Researcher: The target is a tail assembly chaperone from an unclassified Comamonas, possibly just one domain of it: MAIKLGNRPETFAQRTVTFPMPDGTTGKIKYKGVYRTRTDFGEMLDQMNADKEDGPAVDEKTRWEQLFSQGSESNGRFLVAAIKTWDAEIELDVESLTQFSDELPGGAAALLEDYRQICLNGRLGN

The starting design is a 65-residue minibinder: SEKAEEVKRLKKELSEEDKETVDIIIKKAKKRGYSEEFVNEILLKVIDLSFKGEEGEVFFIYNAL

Backbone model:
């Protein structure tokens, strides 16, 4: 097996994440992430942060709710950019993945971290 | 404030990588217009998650901001 430079596959190899479901069972998703080098991933993060708009004024009574509802879209947009294909019966679009991130934050967190670790360190997530 | 002092104390116990993450989260939360008091609540949560090794949950919050 020769190690070569310059190959840019469309995706990383398939990976599996697991996470707790609300009913106590273990959720499991298989996915192929969009291939990104460490530099590509840095550019992805920079672009996502630059694209964020100022949100509405923070309501003191609902500040945690505002953080997580606004954050669900940010996390959904990340997953749309990161996931090329997966076995979940959920469309890979911003609306669907915003809903996914809101309803199954453990799954979103697992996917986010797994993809981050592959891009940055070339390894399995924690 | 009491939370601000606790954040300062606990932050010293973090790795340099985790300290950098906390600094970025402070900047992102302030940019969103959250009060200093709520920023400190977010930071206490992030530090707790960091000590527990819950890196996915930290990144979820990082990306939410």
């Amino acid at each position: 097996m020769a190690i070569k430079l310059g190959n840019r596959p469309e995706t990383f190899a398939q990976r599996t994440v697991t996470f707790p479901m609300p009913d106590g069972t273990t959720g499991k998703i298989k996915y192929k992430g969009v291939y990104r080098t460490r530099t590509d991933f840095g550019e992805m993060l920079d672009q996502m942060n630059a694209d964020k708009e100022d949100g509405p004024a923070v309501d003191e009574k609902t500040r945690w709710e505002q953080l997580f509802s606004q954050g669900s879209e940010s996390n959904g947009r990340f997953l749309v950019a990161a996931i090329k294909t997966w076995d979940a019966e959920i469309e890979l679009d911003v609306e669907s993945l915003t809903q996914f991130s809101d309803e199954l934050p453990g799954g979103a967190a697992a996917l986010l971290e797994d993809y981050r670790q592959i891009c940055l360190n070339g390894r399995l997530g924690n | 404030s009491e939370k601000a002092e606790e954040v300062k104390r606990l932050k010293k116990e973090l790795s340099e990588e985790d300290k950098e993450t906390v600094d970025i989260i402070i900047k992102k939360a302030k940019k969103r217009g959250y009060s200093e008091e709520f920023v400190n609540e977010i930071l206490l949560k992030v530090i707790d998650l960091s000590f527990k090794g819950e890196e996915g949950e930290v990144f979820f919050i990082y990306n939410a901001l």

What is the site like?

Modeller: It is mostly helical. The target offers hydrophobic side chains at Trp64, Leu67, Phe68, Phe78 and Leu112, with polar Asn75 and charged Lys52, Arg63, Glu113 and Arg116 among them. The binder meets it mainly through helices 3 and 4. All structures and outcomes here are computed, and none has been tested experimentally.

Researcher: Each step mutates the binder and is compared with the working design, the best so far. We begin with p.Glu41His and p.Asn63Gly. Glu41 forms a salt bridge with target Arg63 and a hydrogen bond to Trp64. Asn63 hydrogen-bonds to target Lys52, Ser74 and Asn75 and rests against Phe78.

Modeller: The pair is predicted to be strongly deleterious, and the binder cannot be placed reliably. Losing polar anchors on both helices may explain it, though their shares are unknown.

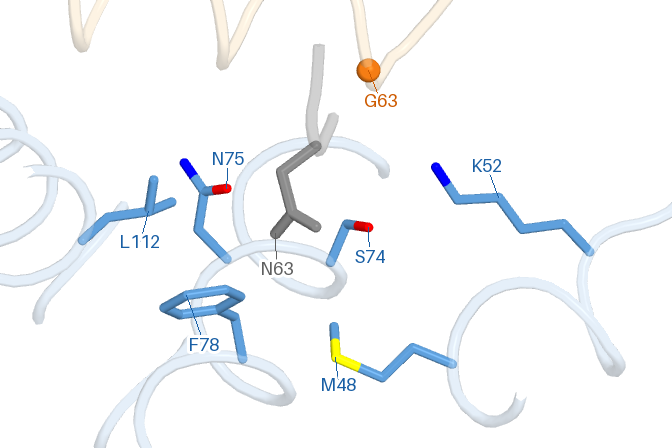
Binder p.Asn63Gly near target Ser74, Asn75 and Phe78, with the old side chain gray, the new one orange and target residues blue. In every panel, a dashed line is a polar contact in that particular model; the discussion ignores those that don't recur across predictions.

Researcher: What about p.Asn63Leu alone, replacing the amide that bonds to target Ser74 and Asn75?

Modeller: That is predicted to be deleterious. Leu63 contacts target Asn75, Phe78 and Leu112, and its backbone bonds to Lys52 and Ser74, but the hydrogen bond to Asn75 is gone. Binder Phe60 also trades target Pro105 and Ala108 for Gly71. In this setting, the added hydrophobic contact apparently does not repay the losses.

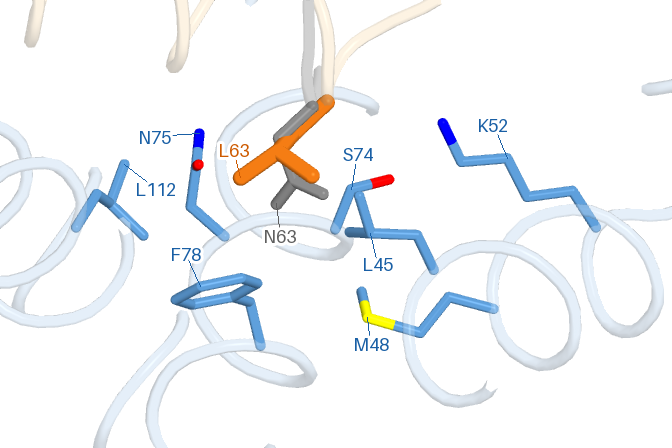
Binder p.Asn63Leu near target Asn75, Phe78 and Leu112.

Researcher: Next come p.Glu41Phe and p.Ala64Asn. Glu41 holds target Arg63 and Trp64, while Ala64 lies against target Gly71.

Modeller: The prediction is strongly deleterious, with no dependable arrangement of the complex. Phenylalanine cannot form the salt bridge, and asparagine may crowd the target helix. Either could be responsible.

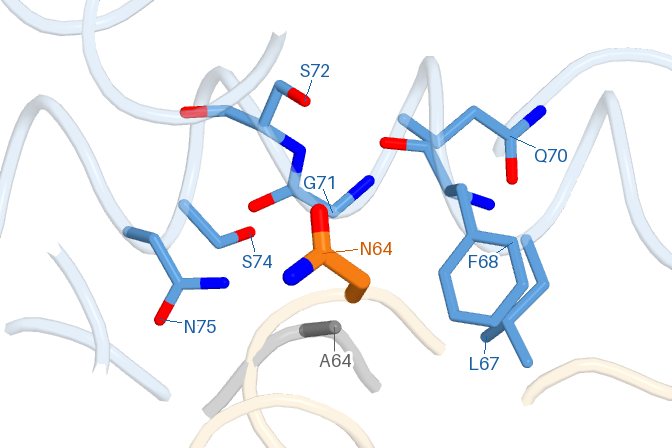
Binder p.Ala64Asn, overlaid on the earlier design's pose, near target Leu67, Gly71 and Asn75.

Researcher: And p.Tyr34Leu with p.Phe59Tyr? Tyr34, in a loop, touches target Val58 and Leu67. Phe59 sits against target Phe78, Leu112 and Arg116.

Modeller: Together they are predicted to be deleterious. Leu34 reaches only Val58. Tyr59 hydrogen-bonds to Arg116 but leaves Phe78 and Leu112, and binder Lys28 loses its bond to target Asn49. The new polar contact seems a poor exchange for hydrophobic burial.

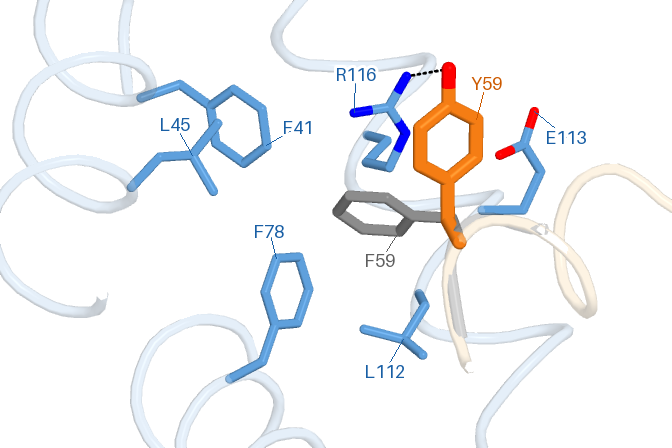
Binder p.Phe59Tyr near target Phe78, Leu112 and Arg116.

Researcher: Suppose p.Tyr34Leu comes with p.Glu41Met instead, replacing the ring on target Val58 and Leu67 and the acid on target Arg63.

Modeller: This too is predicted to be deleterious, and the binder's position is uncertain. Methionine has the reach of glutamate without its charge, so the missing salt bridge may matter, as may the shorter side chain at 34.

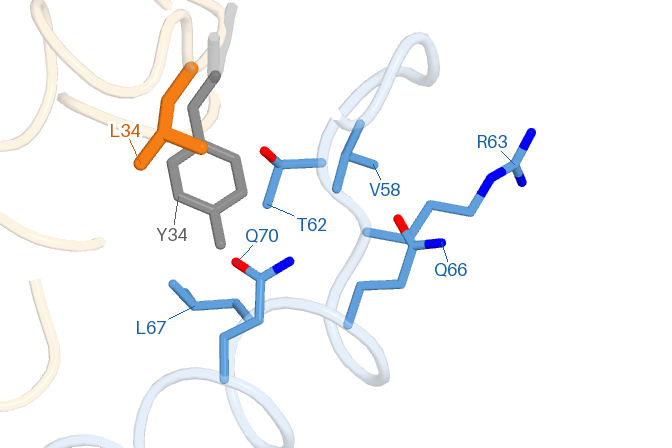
Binder p.Tyr34Leu near target Val58, Arg63 and Leu67.

Researcher: How does p.Ile42Arg fare? Ile42, on helix 3, leans on target Leu67.

Modeller: By itself it is predicted to be strongly deleterious, leaving no trustworthy pose. A long, charged side chain probably fits badly against this hydrophobic stretch.

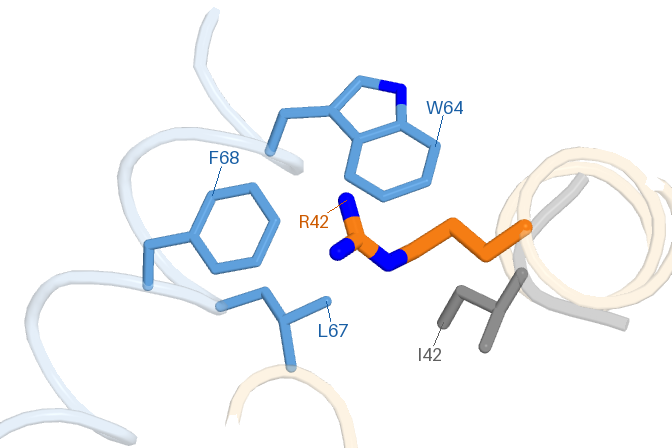
Binder p.Ile42Arg, overlaid on the earlier design's pose, near target Trp64, Leu67 and Phe68.

Researcher: Now p.Phe59Val and p.Ala64Gly. Phe59 covers target Phe78, Leu112 and Arg116, and Ala64 meets target Gly71.

Modeller: A deleterious effect is predicted, without a settled binding mode. Both mutations remove nonpolar surface, and both residues favor a helix less than those they replace, so helix 4 may fit more loosely.

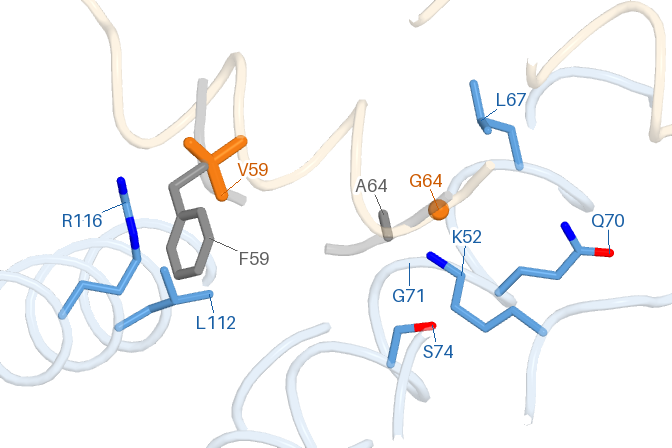
Binder p.Phe59Val and p.Ala64Gly near target Gly71, Leu112 and Arg116.

Researcher: What of p.Glu55Tyr with p.Gly56Met? Glu55 only grazes target Glu113, and Gly56 lightly brushes target Ala109 and Glu113.

Modeller: They are predicted to be deleterious, and the placement is unreliable. Such faint contacts explain little, though there may be too little room for the added bulk.

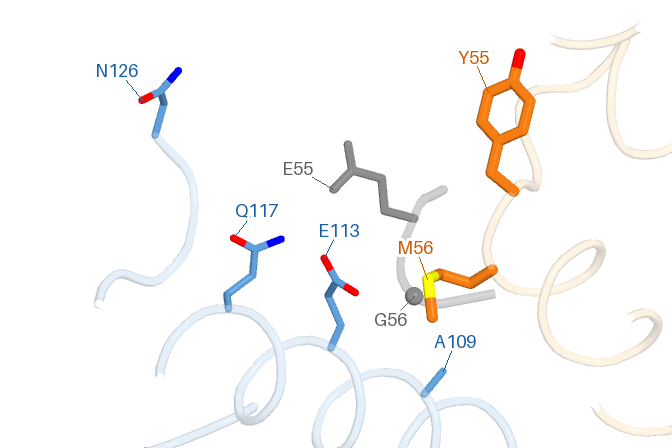
Binder p.Gly56Met and p.Glu55Tyr near target Ala109 and Glu113.

Researcher: Take p.Gly33Leu and p.Ile42Gln. Gly33 is a loop residue just within reach of target Val58, and Ile42 contacts target Leu67.

Modeller: That combination is predicted to be strongly deleterious, and no convincing complex emerges. A polar residue at 42 may suit Leu67 poorly, as arginine seemed to. The loop may also need glycine's flexibility.

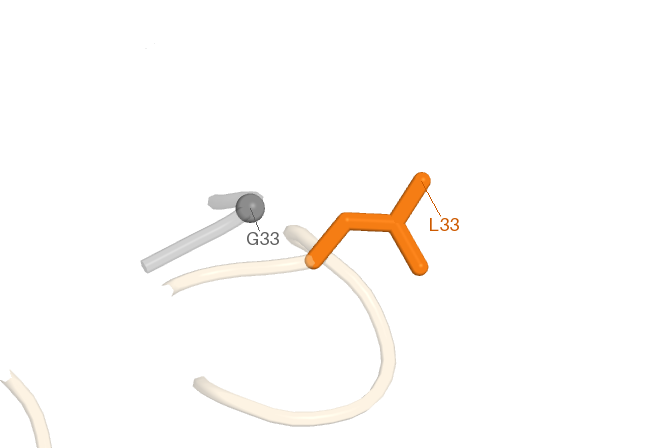
Binder p.Gly33Leu, overlaid on the earlier design's pose, with no target residue close enough to draw.

Researcher: And p.Glu57Gln alone? Glu57, on helix 4, makes only glancing contact with target Gly106 and Ala109.

Modeller: It is predicted to be beneficial and joins the working design. Gln57 settles against Ala109, although binder Phe60 loses target Pro105. A neutral amide is plausibly easier than a carboxylate to shield from water beside these small, uncharged residues.

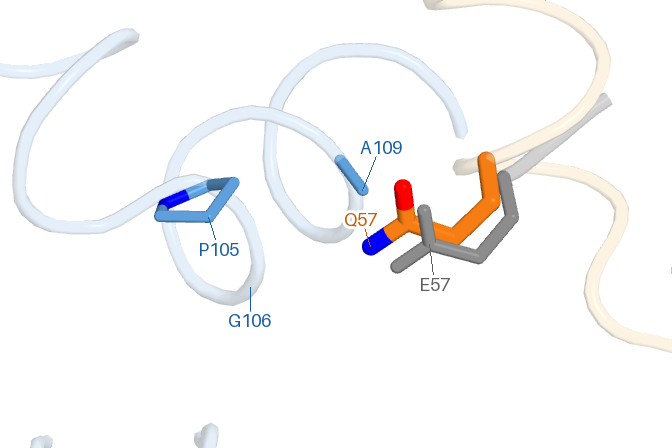
Binder p.Glu57Gln near target Pro105, Gly106 and Ala109.

Researcher: On that background, consider p.Asn63Lys and p.Leu65Asp. Asn63 bonds to target Lys52, Ser74 and Asn75, and the terminal Leu65 touches target Leu67.

Modeller: The result is predicted to be strongly deleterious, with the pose in doubt. Each mutation puts a charge near hydrophobic target residues, which is probably costly.

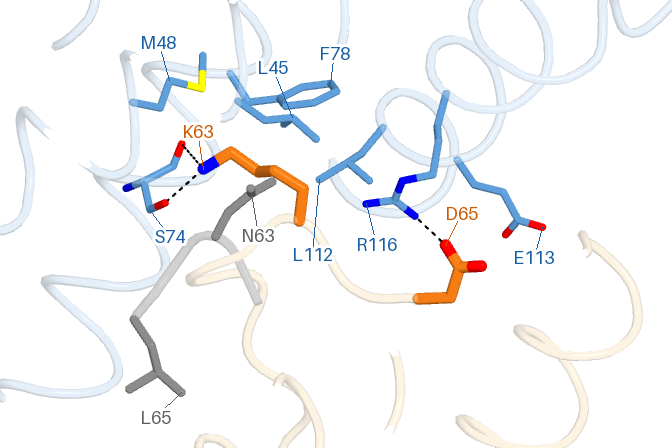
Binder p.Asn63Lys and p.Leu65Asp near target Ser74, Phe78 and Leu112.

Researcher: Then p.Arg32Phe with p.Phe60Tyr. Arg32 now hydrogen-bonds to target Gln70 and lies near the like-charged Lys52. Phe60 contacts target Gly71, Asn75, Ser101, Ala108 and Leu112, and its backbone bonds to Asn75.

Modeller: These are predicted to be strongly deleterious, and the binder finds no clear position. Phenylalanine at 32 cannot keep the Gln70 bond, and the added hydroxyl at 60 may not fit. The step cannot separate them.

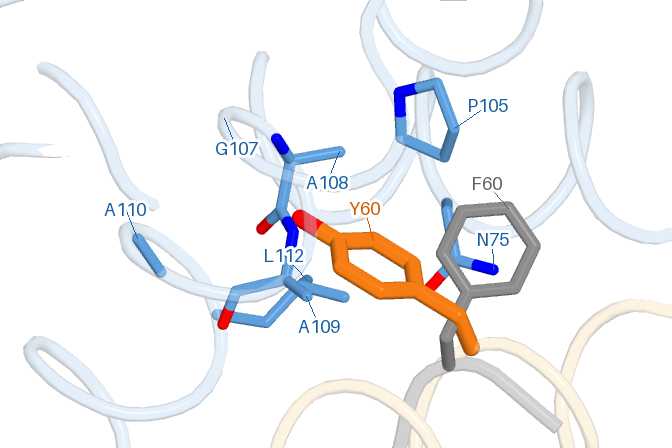
Binder p.Phe60Tyr, overlaid on the earlier design's pose, near target Asn75, Ala108 and Leu112.

Researcher: What happens with p.Glu55Asn and p.Asn63Ser? Glu55 skims target Glu113 and Arg116, while Asn63 bonds to target Lys52, Ser74 and Asn75.

Modeller: Strongly deleterious is the prediction, again without a credible pose. Serine may be too short either to match the amide's bonding or to fill its space, but the mutation at 55 could contribute.

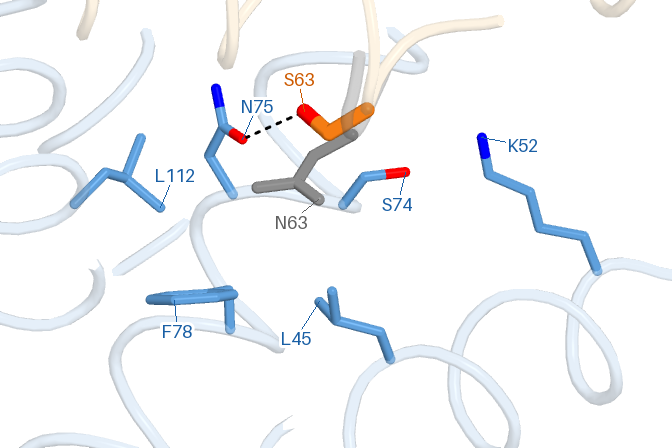
Binder p.Asn63Ser near target Ser74, Asn75 and Phe78.

Researcher: Next are p.Ser35Arg and p.Ala64Trp. Ser35, in the loop, hardly meets target Glu60, and Ala64 faces target Gly71.

Modeller: The step is predicted to be strongly deleterious, and its contacts are too uncertain to read. Glycine lets a neighboring helix approach closely, so tryptophan opposite Gly71 may push the two apart. The effect of the new arginine is unknown.

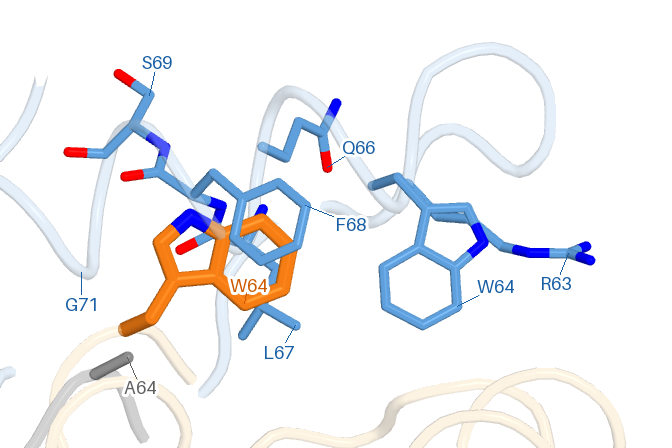
Binder p.Ala64Trp, overlaid on the earlier design's pose, near target Leu67, Phe68 and Gly71.

Researcher: How about p.Gln57Leu and p.Phe59Met? Gln57 rests on target Ala109. Phe59 now reaches target Leu45 as well as Phe78, Leu112 and Arg116.

Modeller: They are predicted to be strongly deleterious, with no well-defined complex. Flexible methionine may not fill the space as a flat ring does. Still, every mutation at 59 has come with a partner, so that remains an inference.

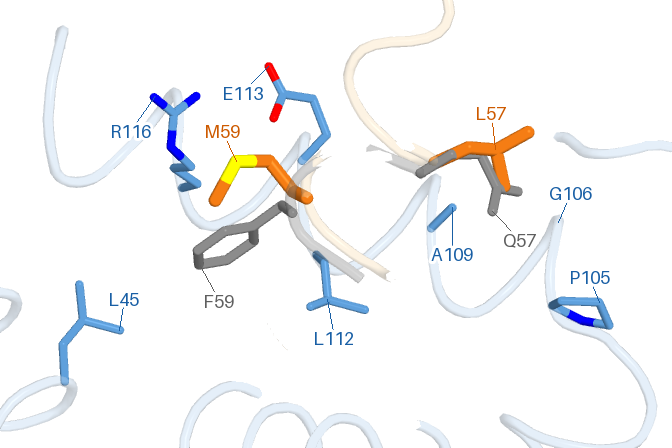
Binder p.Phe59Met and p.Gln57Leu near target Leu45, Ala109, Leu112 and Arg116.

Researcher: And p.Phe38Tyr with p.Ile42Val? Phe38 lies against target Arg63 and Trp64, and Ile42 against target Leu67.

Modeller: Though chemically modest, the pair is predicted to be strongly deleterious, and the docking is unresolved. Helix 3 may fit so closely that an extra hydroxyl or a missing methyl group matters.

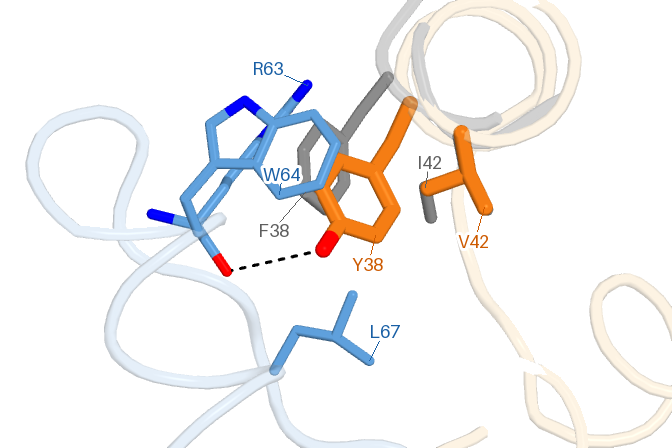
Binder p.Phe38Tyr and p.Ile42Val near target Arg63, Trp64 and Leu67.

Researcher: Now p.Lys45Tyr and p.Phe60Ser. Lys45 has no lasting contact with the target. Phe60 touches target Gly71, Asn75, Ser101, Ala108 and Leu112.

Modeller: This pair is predicted to be beneficial, and both mutations enter the working design. Tyr45 lies against target Trp64 and Phe68, while Ser60 keeps only the backbone bond to Asn75. The new aromatic contact may outweigh the lost ring, or a smaller residue at 60 may ease crowding. Neither mutation appears alone.

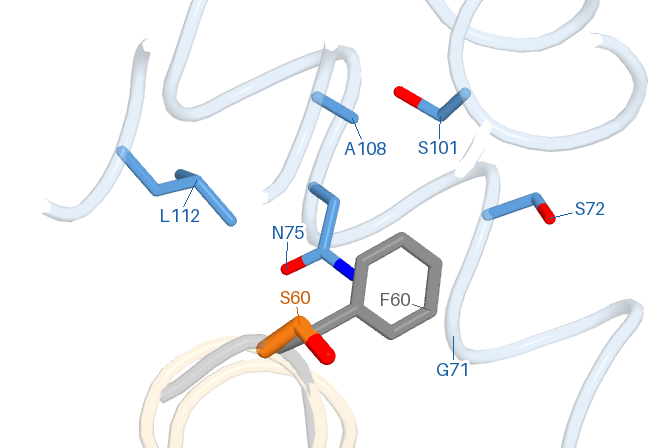
Binder p.Phe60Ser near target Gly71, Asn75, Ala108 and Leu112.

Researcher: What does p.Ala64Glu do alone, where the methyl group meets target Gly71?

Modeller: It is predicted to be strongly deleterious. Glu64 still touches Gly71 and adds a hydrogen bond to target Asn75, and binder Ser60 switches from a backbone to a side-chain bond with Asn75. Burying a charge in this narrow space probably costs more than a hydrogen bond returns.

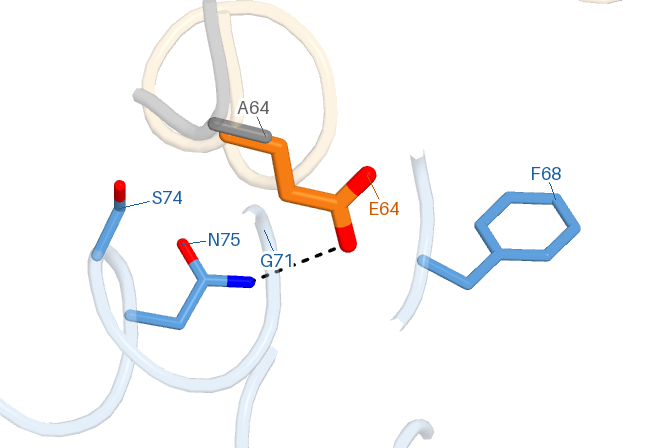
Binder p.Ala64Glu near target Gly71, Ser74 and Asn75.

Researcher: Consider p.Glu55Pro with p.Asn63Leu. Glu55 grazes target Glu113. Asn63 bonds to target Lys52, Ser74 and Asn75 and touches Phe78.

Modeller: The two are predicted to be beneficial and are kept. Pro55 rests against Glu113, removing an acid from beside another. Leu63 contacts target Phe78 and Leu112, with backbone bonds to Lys52 and Ser74, and binder Ser60 adds a side-chain bond to Asn75. Binder Lys28 loses target Asn49, and binder Ala64 leaves Gly71. Leucine was unfavorable at 63 earlier, so perhaps Ser60 now makes room and takes over the bond to Asn75. Alternatively, proline may supply the gain.

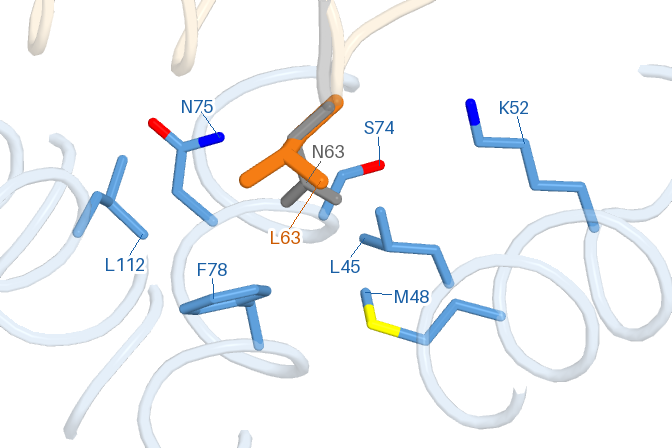
Binder p.Asn63Leu near target Asn75, Phe78 and Leu112.

Researcher: Which design is best overall?

Modeller: The one carrying p.Lys45Tyr, p.Glu55Pro, p.Glu57Gln, p.Phe60Ser and p.Asn63Leu. It is predicted to be far better than the start, with a confidently modelled interface.

Its sequence is: SEKAEEVKRLKKELSEEDKETVDIIIKKAKKRGYSEEFVNEILLYVIDLSFKGEPGQVFSIYLAL

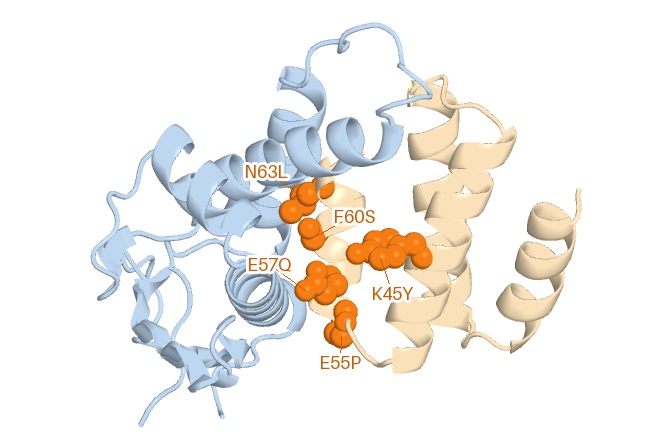
The final complex, with the target pale blue, the binder pale orange and side chains that differ from the start as orange spheres.

Researcher: So what does this target want from a binder?

Modeller: The predictions favor covering two hydrophobic patches. On helix 3, binder Phe38, Ile42 and Tyr45 cover target Trp64, Leu67 and Phe68, with an acid at 41 pairing with target Arg63. On helix 4, binder Phe59 and Leu63 cover target Phe78 and Leu112, with leucine favored only in the design that also has Ser60, which bonds to target Asn75, and Pro55. At the edges, they favor binder Tyr34 against target Val58, and uncharged Pro55 and Gln57 beside target Glu113 and Ala109.

They favor keeping alanine at binder position 64, and they argue against charge at 42 or 64, where single mutations give the clearest evidence. Paired mutations also suggest avoiding the loss of Glu41 or Phe59, a very small or charged residue at 63, and added bulk at 55 and 56.